# Editing a minibinder against a DUF2442 protein

The target is a bacterial DUF2442 domain-containing protein, possibly just one domain of it. Its binding site spans helices, strands and loops, mixing hydrophobic and charged side chains.

Target sequence: MNPRVKAVKPNPDYTITLVFTNGEVKRFDVKPYLHVGIFRQLKDKSIFNSVKPFLGSVQWEHGQDFCPDTLYMDSVPEAA

The starting 73-residue minibinder: QKFKIEDYKDKDYPGYGVNKKLKDKNGNIVYAKSHLHSDKKLRYRVYIIKGDDYTEHEFDTVEEMIEFLNKIL

In silico complex, binder last:
């Protein structure tokens, strides 16, 4: 089972910084998804910045969330 | 108690499921959710909250998730 998200911070460039249960800090790029259905709302910075951790993943104001395995596998290590 | 596609579907975003907060037969909180995957397709998860922990059940289709929900709710 992949590590789950325990903390999230939105970034100005439509990426999110994720802290995982195993201590890893990674960055996930949301830009490829900003044209997909309900995720189009995330182009609004006030909505994008609403992201919170939820049940091992993340959730935005209107219920947008990602598969937790996608968040872990497709994110990149955060540069120090 | 019988759930149908209409019960989970978002009126404004019908291609993307709605997050539902429910209760099972034992009073545990249950979340039925759709999650976006890297292939830009939705898959479905049911979370059953038991105290400070939870269990997860994943489904490839909404019909499978609804069938599971009808067993536990």

All structures and outcomes here are computed predictions, with no experiment behind them. Each step edits the template, meaning the best design so far, and is compared with it. Edits always refer to binder residues.

## Step 1: E6R and H37D

What happens with arginine in a loop and aspartate on strand 2?

Result: Predicted binding is weaker, so the template stays. Binder E6 has no steady target contact, while binder H37 rests against target C67. The variant cannot be placed reliably, leaving the cause open.

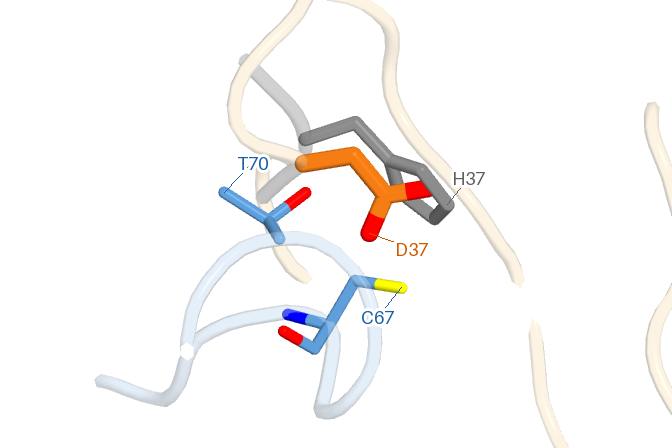
H37D overlaid on the template's pose near target C67 and T70, with the old side chain gray, the new one orange and target residues blue. In every panel, a dashed line is a polar contact in that particular model; the text follows the consensus of the predictions, so the two can differ.

## Step 2: N19A and L36M

How do a smaller residue 19 and a more flexible residue 36 fare?

Result: Predicted binding is about the same, and neither edit is kept. Binder A19 gives up a faint contact with target Q59. Like leucine, binder M36 nestles among target Y33, V36, F39 and F66, with backbone hydrogen bonds to target D65 and C67. Methionine plausibly adapts to this hydrophobic pocket.

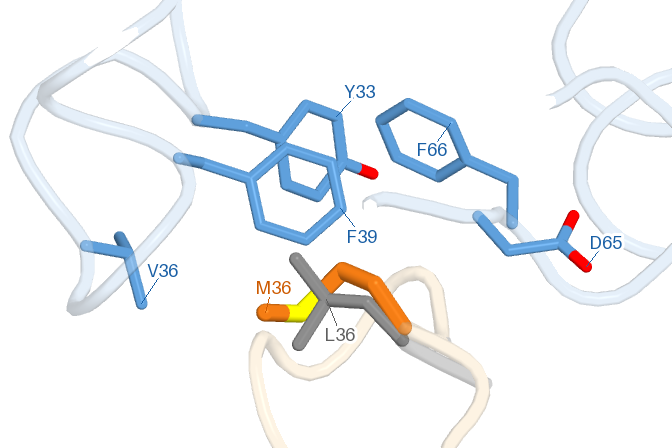
L36M among target Y33, V36, F39, D65 and F66.

## Step 3: P14E and E58F

What comes of a loop glutamate and a phenylalanine on strand 4?

Result: A predicted gain, and both edits enter the template. Neither original residue steadily contacts the target. Now binder E14 grazes target G37, and binder F58 lies against target P68, a suitable nonpolar partner. Binder K33 also gains hydrogen bonds to target Q59 and G63. Either edit could be responsible.

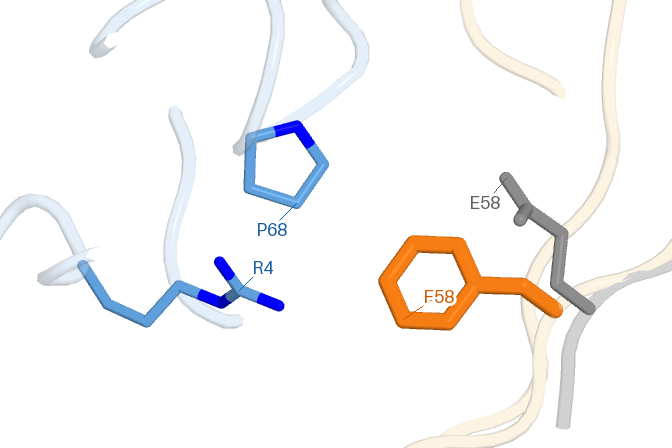
E58F beside target R4 and P68.

## Step 4: H35W, L36V and E56Q

What if two strand 2 residues change shape and strand 4 drops a charge?

Result: Predicted binding is much weaker, and the edits are discarded. In the template, binder H35 lies along target D65, F66 and C67, binder L36 fills the pocket, and binder E56 forms a salt bridge with target R4. All could suffer, but the variant has no dependable pose to inspect.

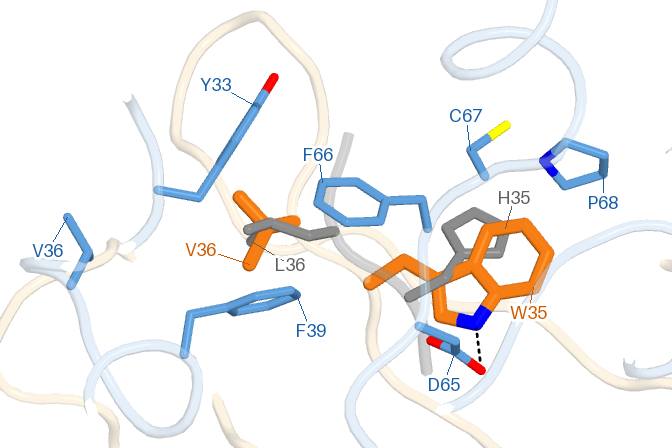
L36V and H35W with target Y33, V36, F39 and D65 through P68.

## Step 5: Y31D

How does aspartate compare with tyrosine on strand 2?

Result: A large predicted loss, so tyrosine stays. Its ring sits against target F54 and L55, whereas aspartate only brushes target F54. Binder L36 also loses its backbone hydrogen bond to target D65. A short, charged side chain is probably poor cover for this hydrophobic patch.

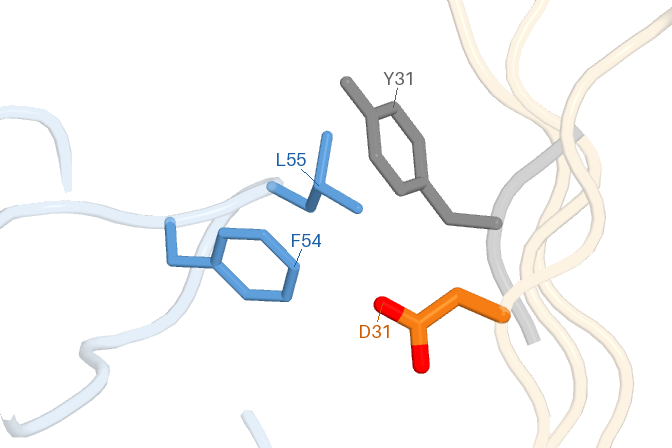
Y31D beside target F54 and L55.

## Step 6: I5F and Y8F

What do two loop phenylalanines near the N terminus do?

Result: Predicted binding is essentially unchanged, and the template stands. Neither position makes a steady target contact before or after.

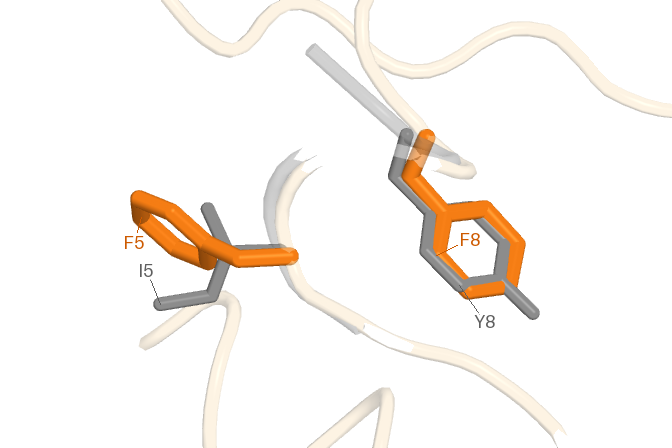
I5F and Y8F, with no target residue close enough to draw.

## Step 7: R45H

What follows when histidine replaces arginine on strand 3?

Result: The variant is expected to be a weaker binder and is set aside. Histidine still touches target P68, but arginine's salt bridge to target D65 disappears. Being shorter and mostly neutral, histidine probably suits that acid less well.

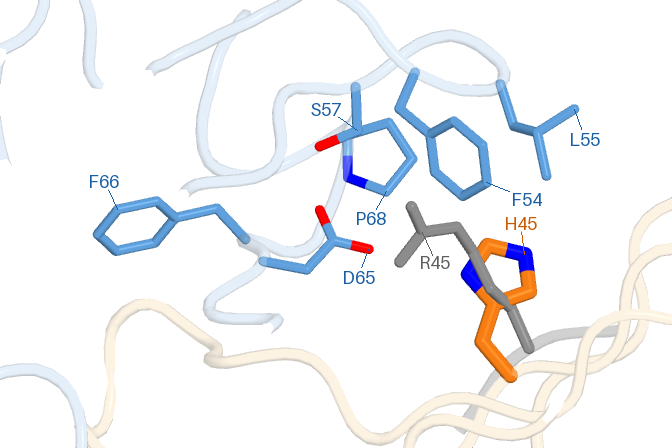
R45H near target L55, D65 and P68.

## Step 8: L36F and E56D

What about a ring at position 36 and a shorter acid at 56?

Result: Predicted binding is far weaker, and neither edit stays. Phenylalanine may crowd leucine's pocket, or aspartate may fall short of target R4. With no trustworthy pose, both remain guesses.

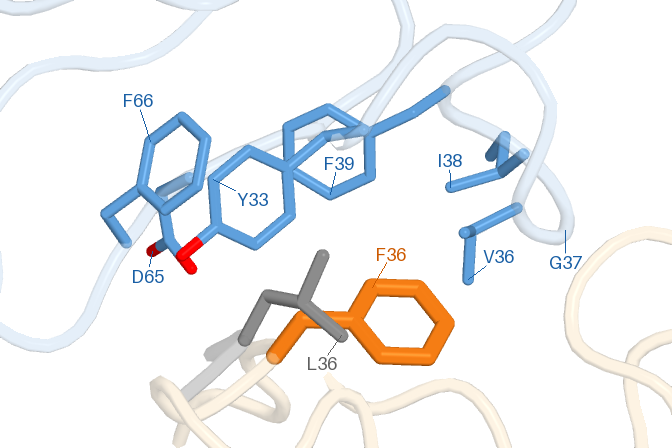
L36F among target Y33, V36, F39 and F66.

## Step 9: K40F, R45M and Y47K

How does rearranging the charges on strand 3 play out?

Result: A predicted loss, leaving the template unchanged. Binder F40 touches target P32 and Y33 but lacks lysine's hydrogen bond to the target P32 backbone. Binder M45 merely grazes target D65, and binder K33 also loses its salt bridge to that acid. Binder K47 preserves tyrosine's contacts with target L55. The missing polar interactions may explain the loss, though no edit is isolated.

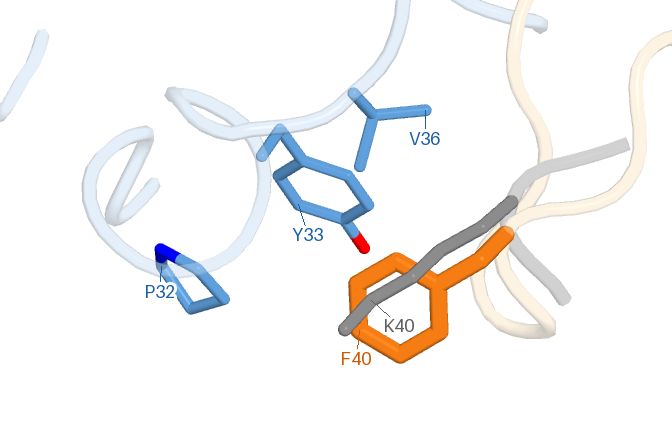
K40F beside target P32, Y33 and V36.

## Step 10: K33R, Y47W and F58L

What if three strand residues change size but keep their broad chemistry?

Result: This is expected to be a much weaker binder, and it is dropped. In the template, binder K33 meets target F54, Q59, G63 and D65, binder Y47 hydrogen-bonds to the target L55 backbone, and binder F58 touches target P68. Bulkier residues at 33 and 47 might not fit, but the variant's placement is too uncertain to tell.

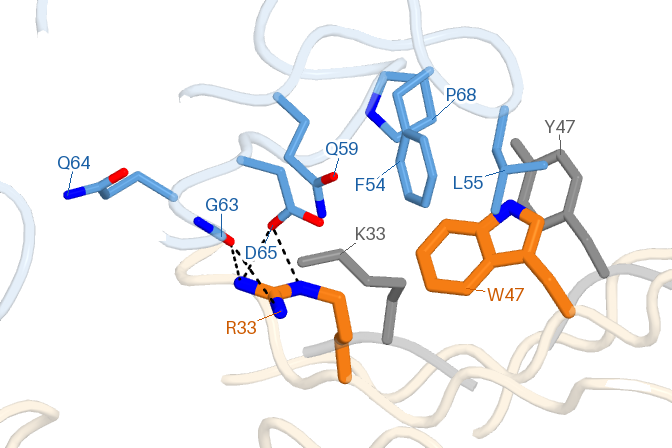
K33R and Y47W near target F54, L55, Q59, G63 and D65.

## Step 11: Y8F

What does removing this loop tyrosine's hydroxyl do on its own?

Result: Predicted binding is stronger, and Y8F joins the template. Neither ring steadily touches the target, so contacts explain neither this gain nor its absence alongside I5F in step 6.

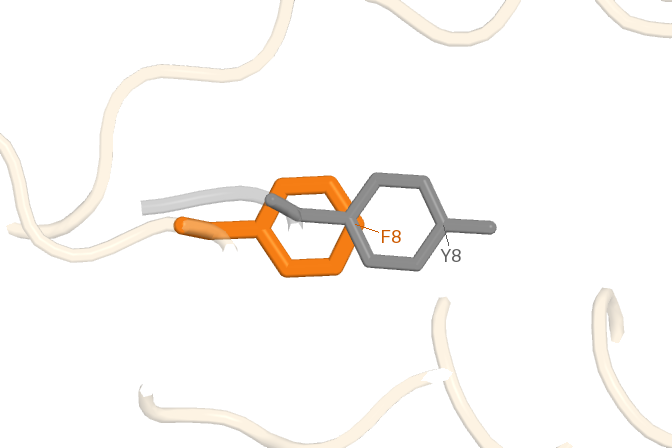
Y8F, with no target residue within drawing range.

## Step 12: N19T and E56R

How do a threonine on strand 1 and a charge reversal on strand 4 fare?

Result: The predicted loss is large, and both edits are rejected. Binder N19 only skims target Q59, while binder E56 pairs with target R4. Facing arginines could repel, although the paired edits and lack of a reliable pose make that tentative.

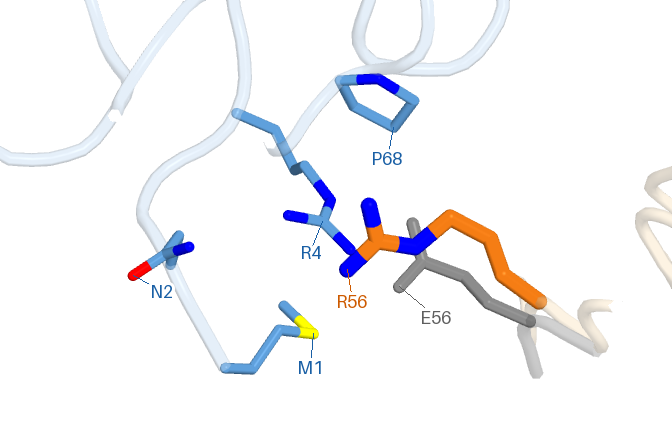
E56R overlaid on the template's pose near target M1, N2, R4 and P68.

## Step 13: K40L

What happens when leucine replaces this strand 3 lysine?

Result: Predicted binding is much weaker, so lysine remains. Leucine still meets target Y33 and V36 but loses the hydrogen bond to the target P32 backbone, as phenylalanine did. Binder L36 also loses its contact with target F66 and its backbone bond to target C67. Lysine's amino group may help seat this whole region.

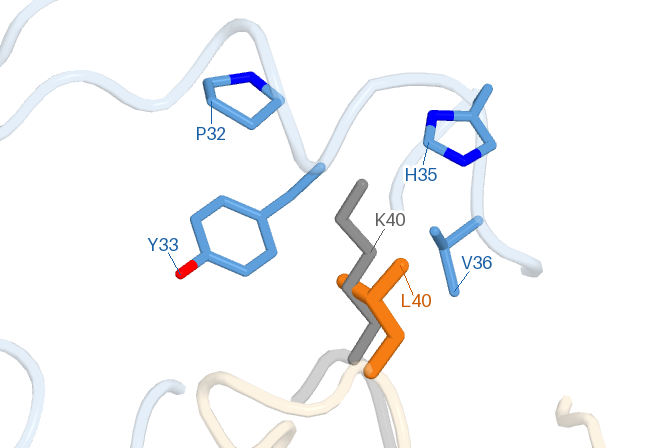
K40L beside target P32, Y33, H35 and V36.

## Step 14: E14G, I29E and S34P

What comes of a loop glycine plus glutamate and proline on strand 2?

Result: A large predicted loss, with nothing carried forward. In the current template, binder E14 touches target G37 and forms a salt bridge with target R40, whereas glycine just brushes target I38. Binder position 29 has no steady contact either way, and binder P34 loses serine's light touch on target D65. Proline may distort the strand, but its effect is not isolated.

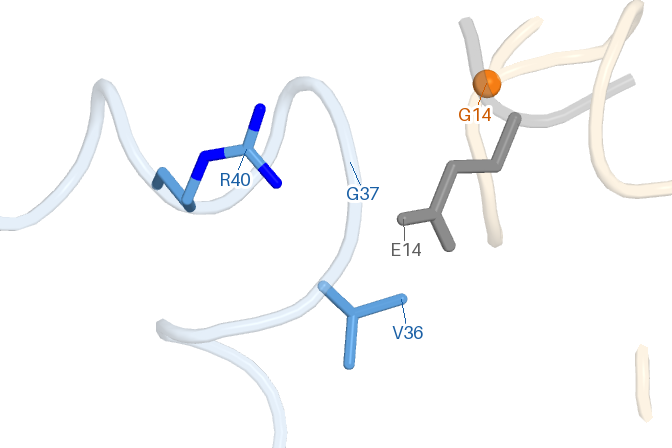
E14G near target V36, G37 and R40.

## Step 15: E14D

How does a shorter acid behave in the same loop?

Result: Predicted binding holds about level, and the template keeps glutamate. Aspartate trades the salt bridge with target R40 for a hydrogen bond to the target G37 backbone, suggesting that the bridge is replaceable.

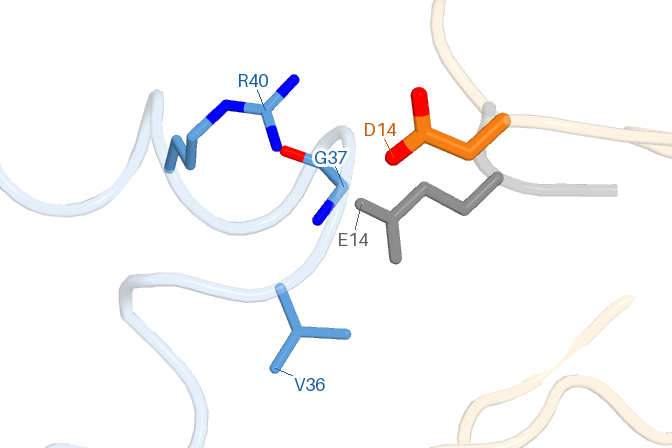
E14D near target V36, G37 and R40.

## Step 16: R45E

What does reversing the charge at position 45 do?

Result: The variant is expected to be a far weaker binder, so arginine stays. Glutamate touches target C67 but gives up the salt bridge to target D65 and a hydrogen bond to the target L55 backbone. The pose shifts, and binder K33 loses its bonds to target Q59 and G63. Repulsion from target D65 plausibly makes this costlier than histidine.

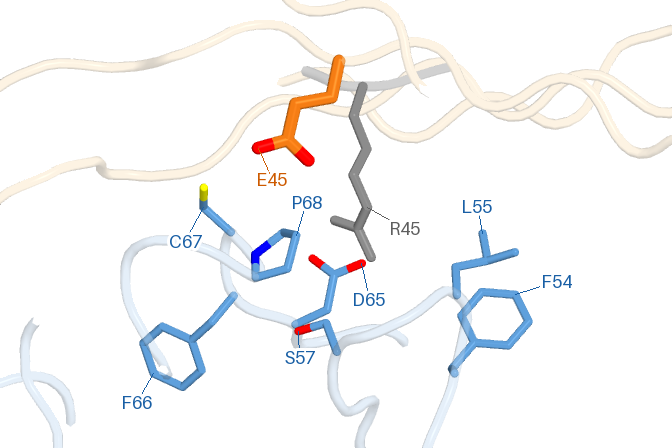
R45E among target L55, D65, C67 and P68.

## Step 17: L36S and Y47F

What if position 36 gains a hydroxyl and position 47 sheds one?

Result: Predicted binding is much weaker, and the template is retained. Serine is probably too small and polar for leucine's pocket, and phenylalanine could forfeit tyrosine's hydrogen bond to target L55. No reliable pose emerges to distinguish these ideas.

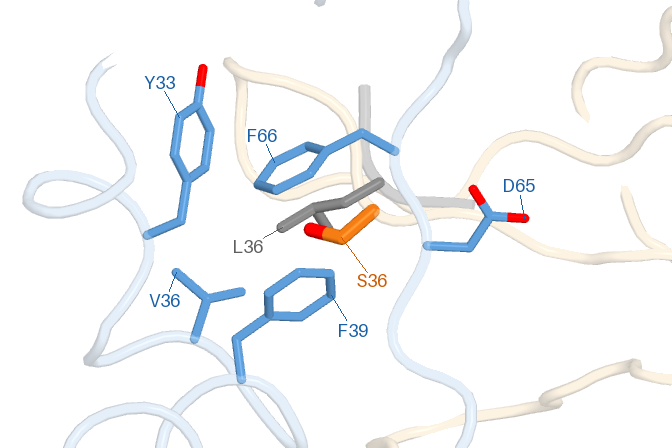
L36S overlaid on the template's pose among target Y33, V36, F39, D65 and F66.

## Step 18: D10N, G17Y and H37D

How do two loop edits combine with aspartate on strand 2?

Result: A predicted gain, and all three are kept. Binder positions 10 and 17 previously had no steady contact. Now binder N10 grazes target I38, while binder Y17 lies against that isoleucine and hydrogen-bonds to its backbone. Binder Y13 gains contacts with target G37, R40 and Q41, and binder D37 touches target C67 as histidine did. The added loop packing is a plausible cause, but no edit is tested alone, and H37D also appears in step 1's predicted loss.

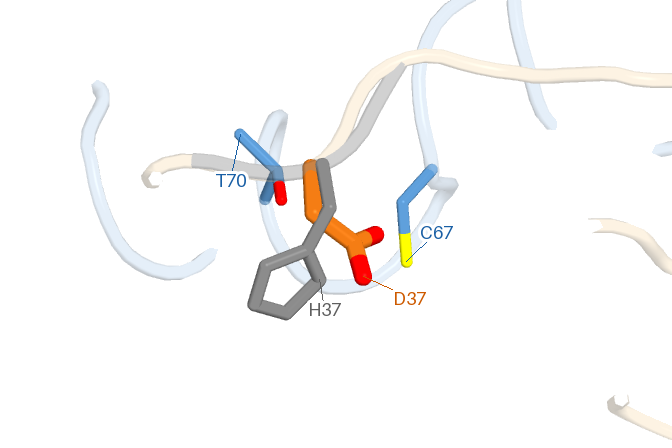
H37D beside target C67 and T70.

## The design with Y8F, D10N, P14E, G17Y, H37D and E58F

The step 18 design is the best overall. It has a confidently modelled interface and is expected to be a much stronger binder than the start.

Final sequence: QKFKIEDFKNKDYEGYYVNKKLKDKNGNIVYAKSHLDSDKKLRYRVYIIKGDDYTEHFFDTVEEMIEFLNKIL

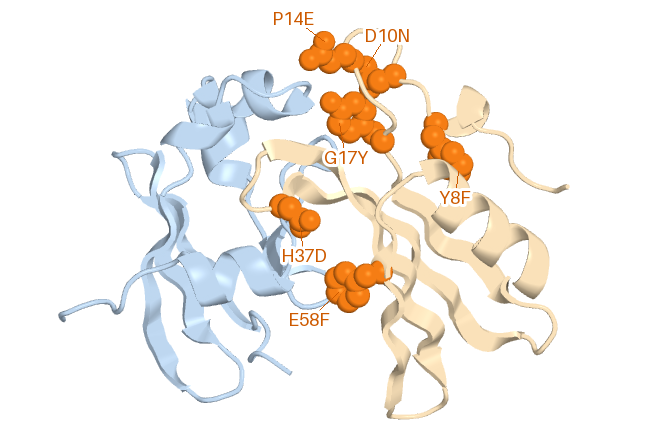
The final complex, with the target pale blue, the binder pale orange and side chains that differ from the start as orange spheres.

## What this target wants from a binder

The predictions favor a binder strand that hydrogen-bonds to the backbone of target D65 and C67 while placing leucine or methionine at position 36, among target Y33, V36, F39 and F66. Valine, phenylalanine and serine there all accompany large predicted losses, though always with other edits.

Around that center, they favor aromatic cover: binder Y31 and Y47 over the patch formed by target F54 and L55, and binder Y13 and Y17 around target I38. They also favor long, charged side chains, with binder K33 and R45 meeting target D65, binder K40 reaching the target P32 backbone, and binder E56 facing target R4. Single edits support binder Y31, K40 and R45 most directly, along with binder F8, whose benefit is unexplained.

The predictions argue against acids at binder positions 31 and 45 and a purely hydrophobic residue at 40. Less certainly, they discourage replacing binder E56 or putting proline in strand 2.